A nanobody against a bacterial mRNA interferase, step by step

The surface this nanobody covers on its target, a bacterial mRNA interferase, is mostly loops, with a few strand residues among them. It mixes charged side chains with hydrophobic ones and stretches of exposed backbone.

The target sequence: MFKRGGIYSVNLAVEGEGAKEPCPCLVVSNNISNEFSPVVTIVPLSFSNMEKIYEFETFLPAPNNGLGKDAKISSHIIITIDKTKVVGERLGFLTKGLMEKVDKSLKFQLGL

The starting nanobody: EVQLLESGGGEVQPGGSLRLSCAASGFTISNYFMSWYRQAPGKQREWVSVIYTGGATVYAESVKGRFTISRDNAKNTLYLQMSSLRAEDTAVYYCAKRDEEGIVAATYWGQGTLVTVKP

Folding the sequences together gives this model.
Amino acid sequence: MFKRGGIYSVNLAVEGEGAKEPCPCLVVSNNISNEFSPVVTIVPLSFSNMEKIYEFETFLPAPNNGLGKDAKISSHIIITIDKTKVVGERLGFLTKGLMEKVDKSLKFQLGL
Amino acid sequence: EVQLLESGGGEVQPGGSLRLSCAASGFTISNYFMSWYRQAPGKQREWVSVIYTGGATVYAESVKGRFTISRDNAKNTLYLQMSSLRAEDTAVYYCAKRDEEGIVAATYWGQGTLVTVKP
Repeated sequence: MFKRGGIYSVNLAVEGEGAKEPCPCLVVSNNISNEFSPVVTIVPLSFSNMEKIYEFETFLPAPNNGLGKDAKISSHIIITIDKTKVVGERLGFLTKGLMEKVDKSLKFQLGL
Repeated sequence: EVQLLESGGGEVQPGGSLRLSCAASGFTISNYFMSWYRQAPGKQREWVSVIYTGGATVYAESVKGRFTISRDNAKNTLYLQMSSLRAEDTAVYYCAKRDEEGIVAATYWGQGTLVTVKP
């Protein structure tokens, strides 16, 4: 169902907020967890401040990203959520090369 | 300068259909994520559906399979086709534009159009 490198719409509303528009997010949890766990780990996409790409961010170009808009992948915001918070079908899928850049950004953020 | 003018609301019987329109001016709708929200009496405004810039659509579970979001870029107009309407769909429906270009994302709202599904 969920795959590492897939882009999905995720309801990130916090306690006390009403139903909010879901946000595009990238699944970064391993595929064993994605298959068998009730949760998935995601990083959100950002569409602001596109002129600066920090080491904990990865540029995601518009073509083939499922959104039709250039984005940054925010590997410094790492969230584990219940799978029921994912809305709709997979929007897109990162290439292996882009995921390798995300992997580097995740390691940087986590001090690994 | 940004204007969102919803129309097409009205009274309908359960199981009926309506098509809502949102005429946009001051911006090009195909450049933005465009959404529908609704607010029932005494409740918080809730998200209904989004159409992304690339054309992909996502729906709240409560309306999936019954509602269809679409747009006509030549007319700069967003639509919500509603079918199999139920009493719980009674609400004021709002067209929304999400502005992602600033430091803080902003949402622009129309005035809303009332949909009443008779008991």

Every structure and outcome here comes from computational prediction of the complex, and none has been measured. Numbering runs sequentially along each chain, without an antibody scheme. Each step is made on the running best and compared with it.

1. What does S35E do in the binder's CDR1? It is predicted to be very damaging. Ser35 hydrogen-bonds to the target's Glu21, and with glutamate in its place the nanobody has no reliably modelled position. Repulsion between two acids is a likely cause, perhaps along with crowding. The starting design stays.

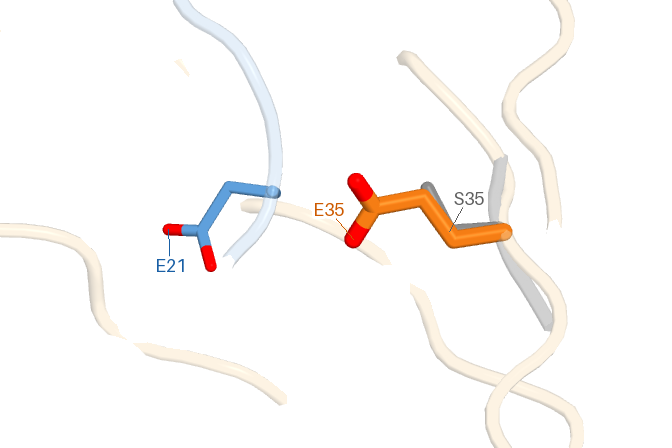
S35E beside the target's Glu21, with the old side chain in gray, the new one in orange and the target in blue. Only one of the repeated predictions is pictured each time, with dashes for its possible hydrogen bonds; the text counts only contacts that most of the models share.

2. How does A105P fare in CDR3? Predicted affinity increases, and this becomes the running best. Neither alanine nor proline makes steady contact with the target here, so contacts do not explain the gain. Proline restricts the backbone and may favor a useful loop shape.

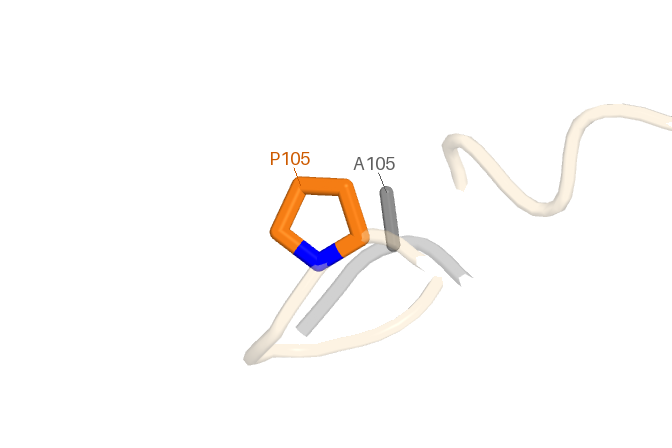
A105P, with no target residue near enough to be drawn.

3. What happens when Y52L puts leucine into CDR2? The result is a large predicted loss, and the change is dropped. The binder's Tyr52 lies against the target's Leu67 and Leu91 and hydrogen-bonds to its Ser9. Leucine keeps both hydrophobic contacts but has no hydroxyl for the bond. The binder's Phe33 also loses contact with Leu67.

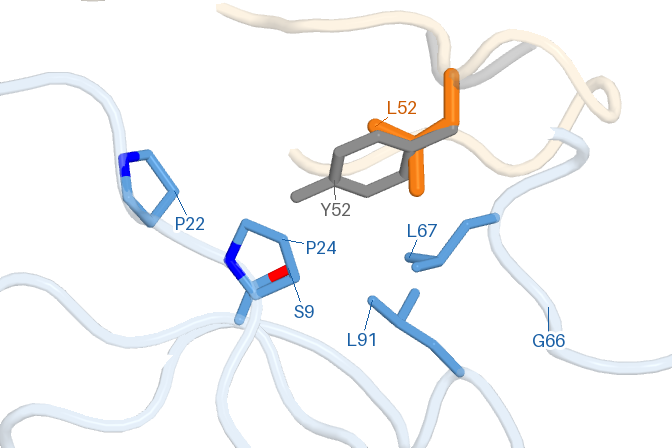
Y52L among the target's Ser9, Leu67, Leu91 and their neighbors.

4. What comes of Y52M+Y59K, both in CDR2? Predicted binding is much weaker, so neither is kept. Methionine reaches the target's Leu67 and Leu91 without bonding to Ser9, while binder position 59 only grazes the target's Val87 before and after. Elsewhere, the binder's Glu101 stops packing against the target's Lys69. Losing Tyr52 is a plausible cause, though the pair does not isolate it.

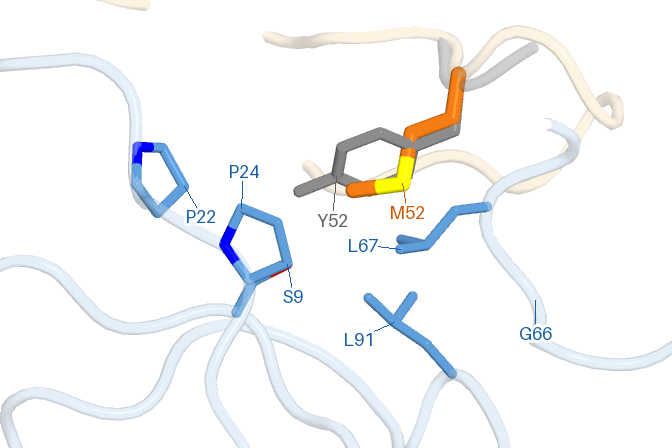
Y52M with target residues including Ser9, Leu67 and Leu91.

5. How does V50N+E101I, spanning CDR2 and CDR3, turn out? It is predicted to be very harmful and is discarded. In the running best, Val50 rests against the target's Glu21, and Glu101 forms a salt bridge with the target's Lys69. The variant cannot be placed with confidence, so its contacts are unknown. Added polarity at 50, lost charge at 101 or both could be responsible.

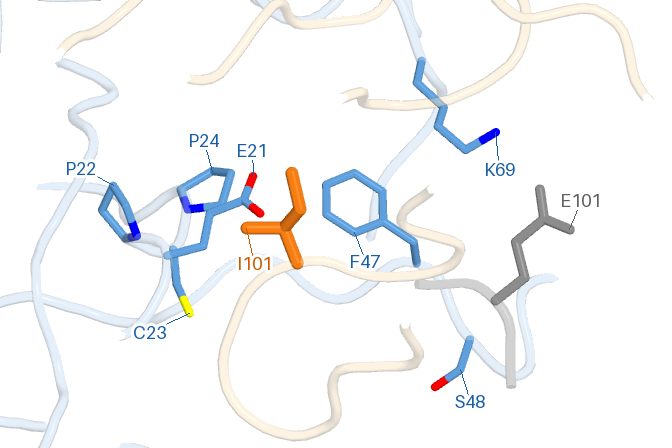
E101I, with the variant laid onto the earlier design's pose, near target residues including Phe47, Ser48 and Lys69.

6. What about A56E+E101L, in the same two loops? Predicted affinity decreases sharply, and the running best stands. Glu56 packs against the target's Gly66 and Leu91, which alanine only brushes. Leu101 gives up the salt bridge to the target's Lys69 and lies against its Pro24 and Phe47. The new packing may not repay the lost charge pair, or an acid beside Leu91 may be costly in itself.

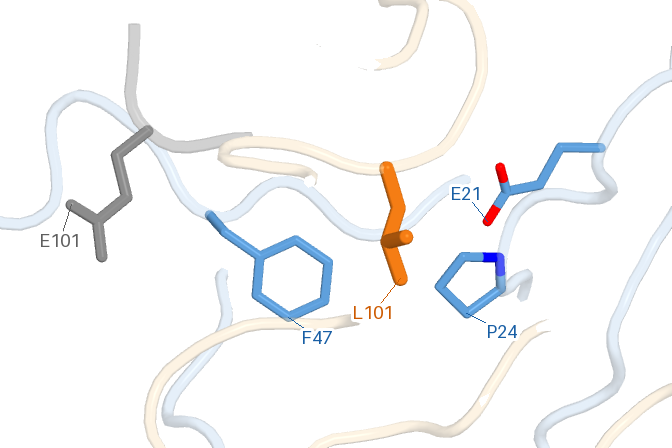
E101L, with the old binder laid onto the new pose, beside the target's Glu21, Pro24 and Phe47.

7. Where does T53I+E100S, again in CDR2 and CDR3, lead? It gives a predicted loss and is set aside. Ile53 keeps threonine's backbone hydrogen bond to the target's Leu67 and its contact with Gly68, and adds Lys69. Ser100 touches the target's Phe47 as glutamate does. The binder's Ile103 gains the target's Pro44 and Ile77, but Glu101 trades Lys69 for the target's Ser48, and the binder's Phe33 leaves Lys69 too. Those losses may outweigh the additions.

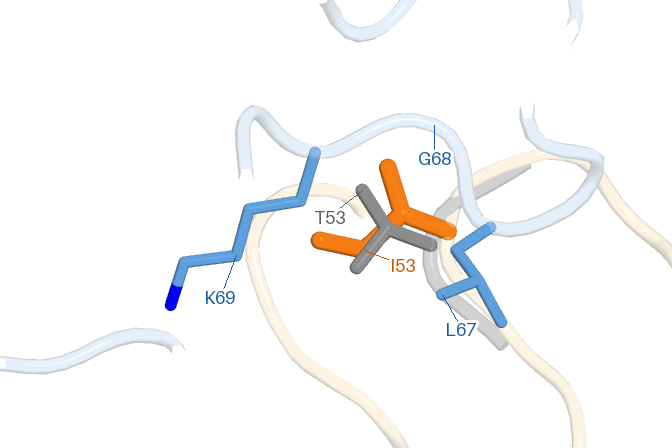
T53I next to the target's Leu67, Gly68 and Lys69.

8. What is the effect of Y52Q in CDR2? It is predicted to be highly damaging, so tyrosine stays. No dependable binding arrangement emerges. Glutamine can form hydrogen bonds, but it probably cannot replace the broad ring that lies against the target's Leu67 and Leu91 while holding a hydroxyl at Ser9.

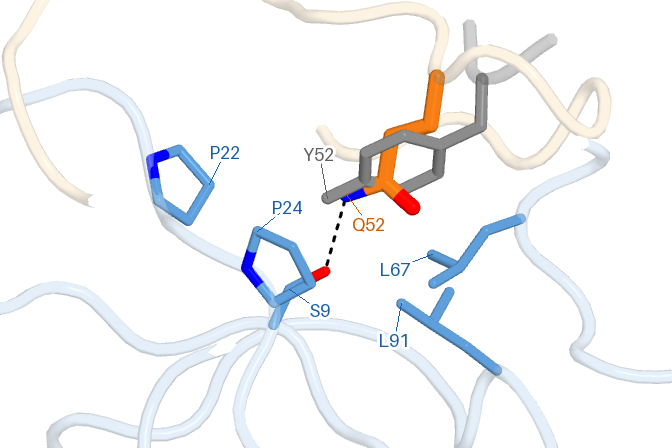
Y52Q with the target's Ser9, Pro22, Pro24, Leu67 and Leu91.

9. What follows when G54S adds a small side chain to CDR2? This is predicted to be advantageous, and it joins A105P in the running best. Glycine's backbone hydrogen bond to the target's Leu67 survives. Serine also packs against that leucine and hydrogen-bonds to the backbone of the target's Gly66. A short polar side chain seems well matched to this exposed stretch of main chain.

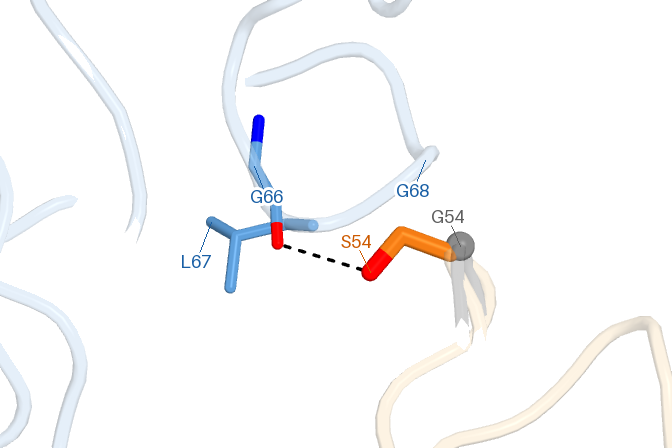
G54S alongside the target's Gly66, Leu67 and Gly68.

10. How does the design respond to T53V+G102R, in CDR2 and CDR3? Predicted binding is stronger, and both changes are carried forward. Valine has a methyl where threonine has a hydroxyl. It keeps the backbone bond to the target's Leu67 and extends its packing from Gly68 to Lys69. Arg102, like glycine, only skims the target's Ser48. The visible gain in contact is at 53, but neither change is tested alone.

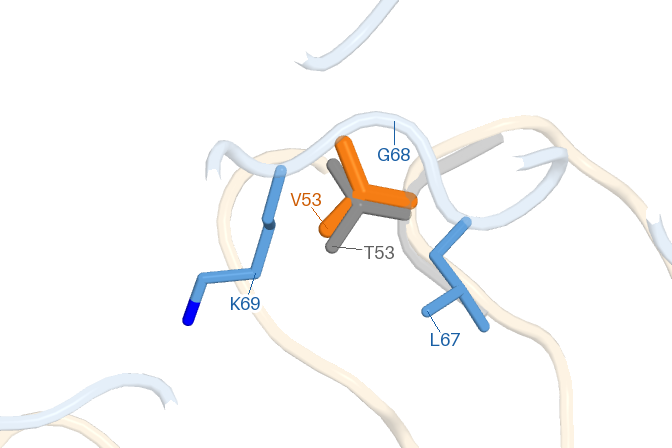
T53V beside the target's Leu67, Gly68 and Lys69.

11. What does S35M+E101N bring to CDR1 and CDR3? Predicted affinity decreases, and the pair is dropped. Met35 touches the target's Glu21 without serine's hydrogen bond, and the binder's Val50 loses contact with that glutamate. Asn101 hydrogen-bonds to the target's Lys69 in place of the salt bridge. Both charged target residues seem to end up with poorer partners.

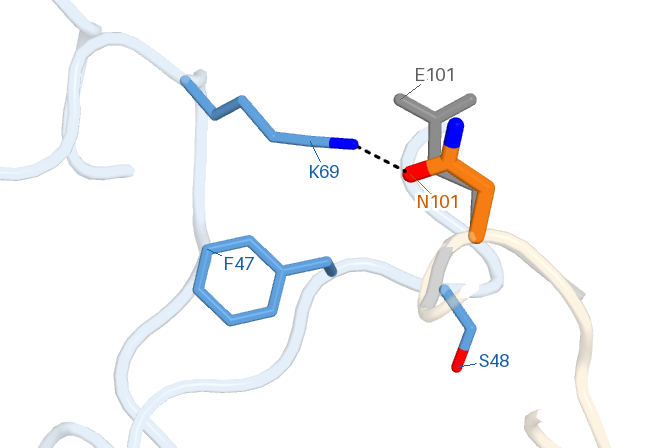
E101N near the target's Phe47, Ser48 and Lys69.

12. And N31I+E100Y, also in CDR1 and CDR3? The pair is predicted to be harmful and is not kept. Binder position 31 has only glancing contact with the target's Lys69 either way, and Tyr100 meets the target's Phe47 as glutamate does. The binder's Val53, however, loses its packing against Lys69, which may contribute to the decline.

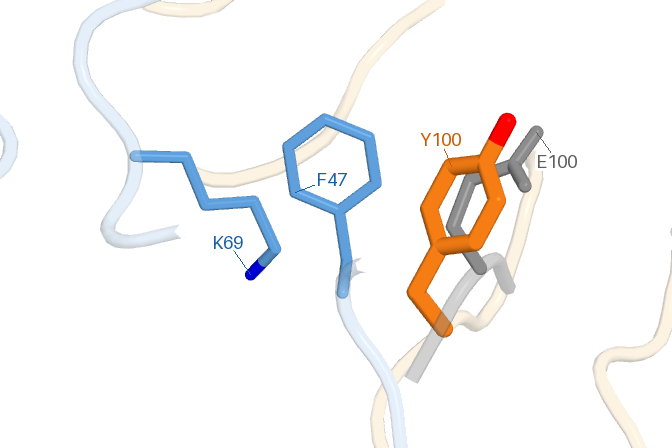
E100Y with the target's Phe47 and Lys69.

13. What results from V58L+R98W, in CDR2 and CDR3? A predicted loss leaves the running best as it is. Val58 sits against the target's Ser9 and Val87, which leucine hardly reaches. Trp98 meets the target's Pro24 but forfeits arginine's salt bridge to Glu21. Other contacts shift: the binder's Glu100 leaves Phe47 to pair with Lys69, its Pro105 gains the target's Glu21 and Cys23, and its Gln44 loses a hydrogen bond to the target's Gly18. With so much moving, no single cause stands out.

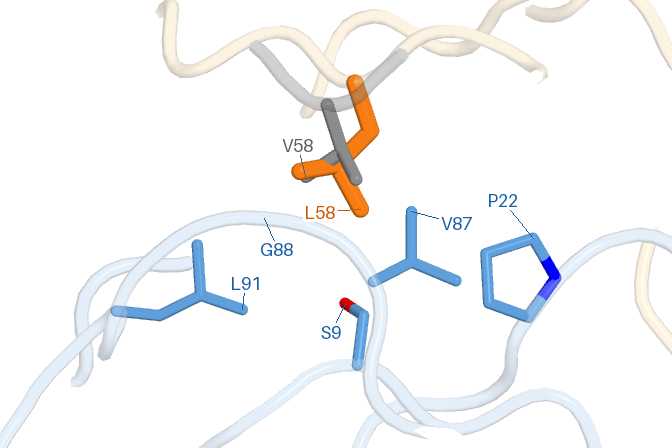
V58L among the target's Ser9, Pro22, Val87, Gly88 and Leu91.

14. What if V53P+I103P puts prolines into CDR2 and CDR3? They are predicted to be tolerated, with no clear gain, so the running best stays. Pro53 packs along the target's Leu67, Gly68 and Lys69 but, lacking an amide hydrogen, loses the backbone bond. Position 103 loses only a faint contact with the target's Ser48. A new hydrogen bond from the binder's Asn31 backbone to Lys69 may compensate, while its Phe33 exchanges Leu67 and Lys69 for the target's Pro24.

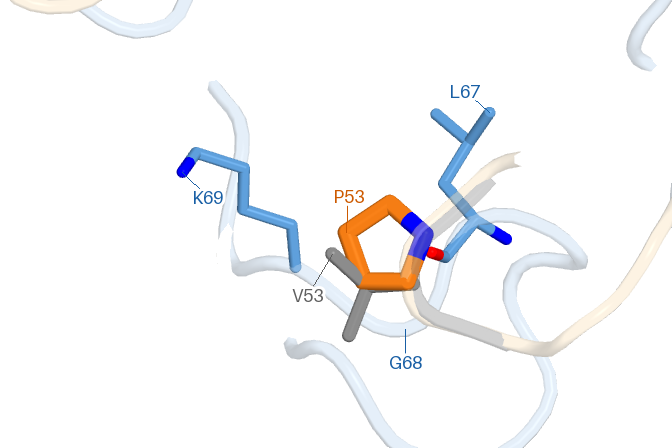
V53P against the target's Leu67, Gly68 and Lys69.

15. How does an acid fare in CDR2, with Y52D? Predicted binding is far weaker, and the change is rejected. The modelled complex is too uncertain to assign contacts. Aspartate removes the ring and would put a charge beside the target's Leu67 and Leu91, probably a poor setting for it.

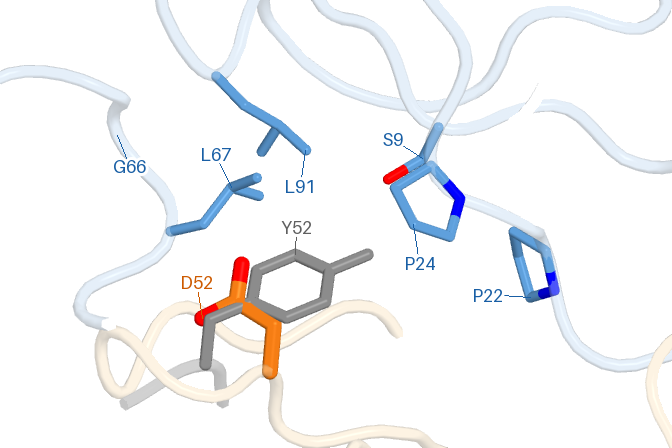
Y52D near target residues including Ser9, Leu67 and Leu91.

16. What does F33T do in CDR1? It is predicted to be damaging, and phenylalanine remains. The binder's Phe33 spans the target's Phe47, Leu67 and Lys69, whereas threonine merely brushes Glu21. The binder's Val53 and Glu101 also stop packing against Lys69, suggesting that the ring helps hold that lysine among its partners.

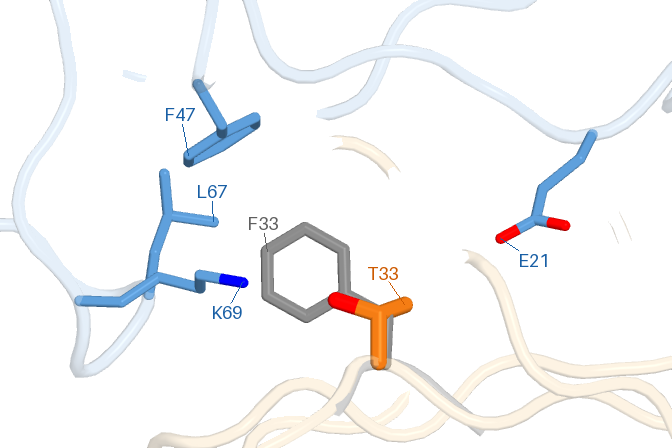
F33T with the target's Glu21, Phe47, Leu67 and Lys69.

17. How do two tyrosines, V53Y+E100Y, affect CDR2 and CDR3? They bring a large predicted loss and are discarded. Tyr53 keeps valine's contacts and adds the target's Phe47, which position 100 still touches. But the binder's Phe33 swaps Leu67 and Lys69 for the target's Pro24, and its Gln44 loses the bond to Gly18. Crowding near Phe47 is possible. The Phe33 shift alone is an unlikely explanation, since it also occurs in step 14.

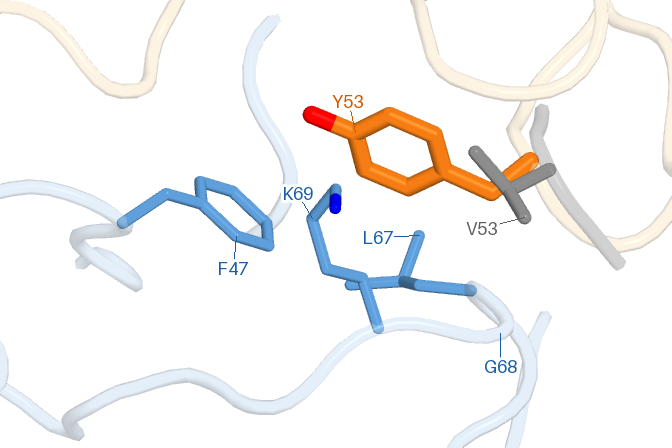
V53Y beside the target's Phe47, Leu67, Gly68 and Lys69.

18. What happens when E100D shortens an acid in CDR3? The change is predicted to be harmless but offers no clear benefit, and it is not adopted. Aspartate rests against the target's Phe47 just as glutamate does, so the exact length seems to matter little.

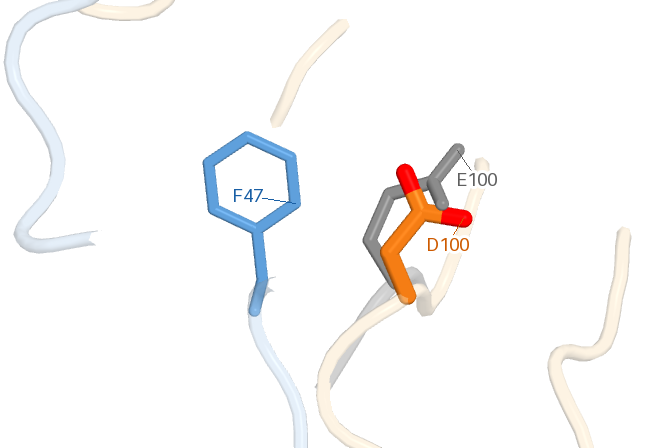
E100D next to the target's Phe47.

19. What comes of Y52I in CDR2? Predicted affinity decreases, and tyrosine is retained. Isoleucine maintains contact with the target's Leu67 and Leu91 but cannot hydrogen-bond to Ser9. Leu67 also loses its packing with the binder's Phe33 and its backbone bond with Val53. Hydrophobic contact alone again appears insufficient here.

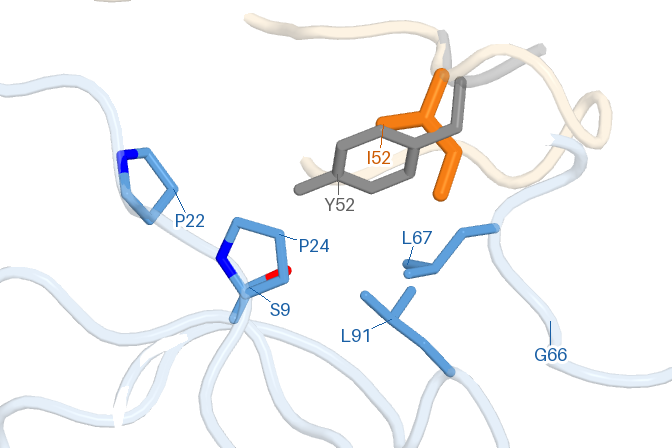
Y52I among the target's Ser9, Leu67, Leu91 and nearby residues.

The best design overall carries T53V+G54S+G102R+A105P. Its predicted binding is much stronger than the starting nanobody's, and its interface is modelled with confidence.

The final sequence: EVQLLESGGGEVQPGGSLRLSCAASGFTISNYFMSWYRQAPGKQREWVSVIYVSGATVYAESVKGRFTISRDNAKNTLYLQMSSLRAEDTAVYYCAKRDEERIVPATYWGQGTLVTVKP

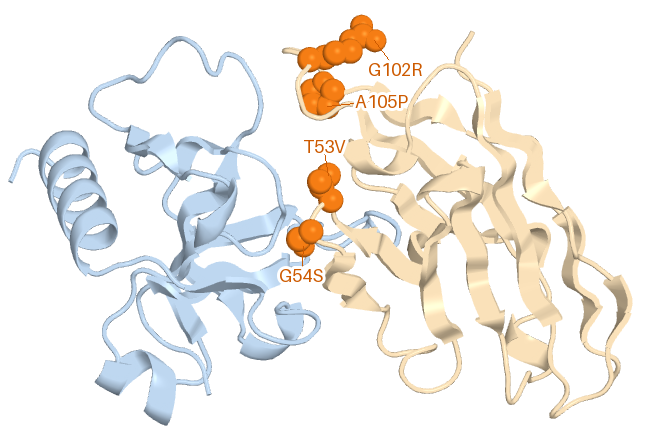
The whole final complex, with the target in pale blue, the binder in pale orange and the side chains that differ from the start as orange spheres.

So what does this target want from a binder? In CDR2, the predictions favor tyrosine at 52, with a ring for the target's Leu67 and Leu91 and a hydroxyl for its Ser9. They also favor compact residues along the target's Gly66 to Lys69 loop: serine at 54 to bond with the backbone, and valine at 53, whose gain comes jointly with Arg102. In CDR1 they prefer phenylalanine to threonine at 33, and in CDR3 proline at 105, apparently for an indirect reason.

The favored design also gives the target's charges suitable partners. Glu21 takes hydrogen bonds from the binder's Ser35 and Tyr37 and a salt bridge from Arg98, with Val50 alongside, while Lys69 pairs with the binder's Glu101. Either acid serves at binder position 100. The binder's Val58 and its framework residues Gln44 and Trp47 complete the interface, though the framework is never varied.

The predictions argue against replacing Tyr52, shrinking Phe33 or placing an acid beside the target's Glu21. On the less direct evidence of paired changes, they also discourage giving up the charges at 98 and 101 or putting bulky rings at 53 and 100.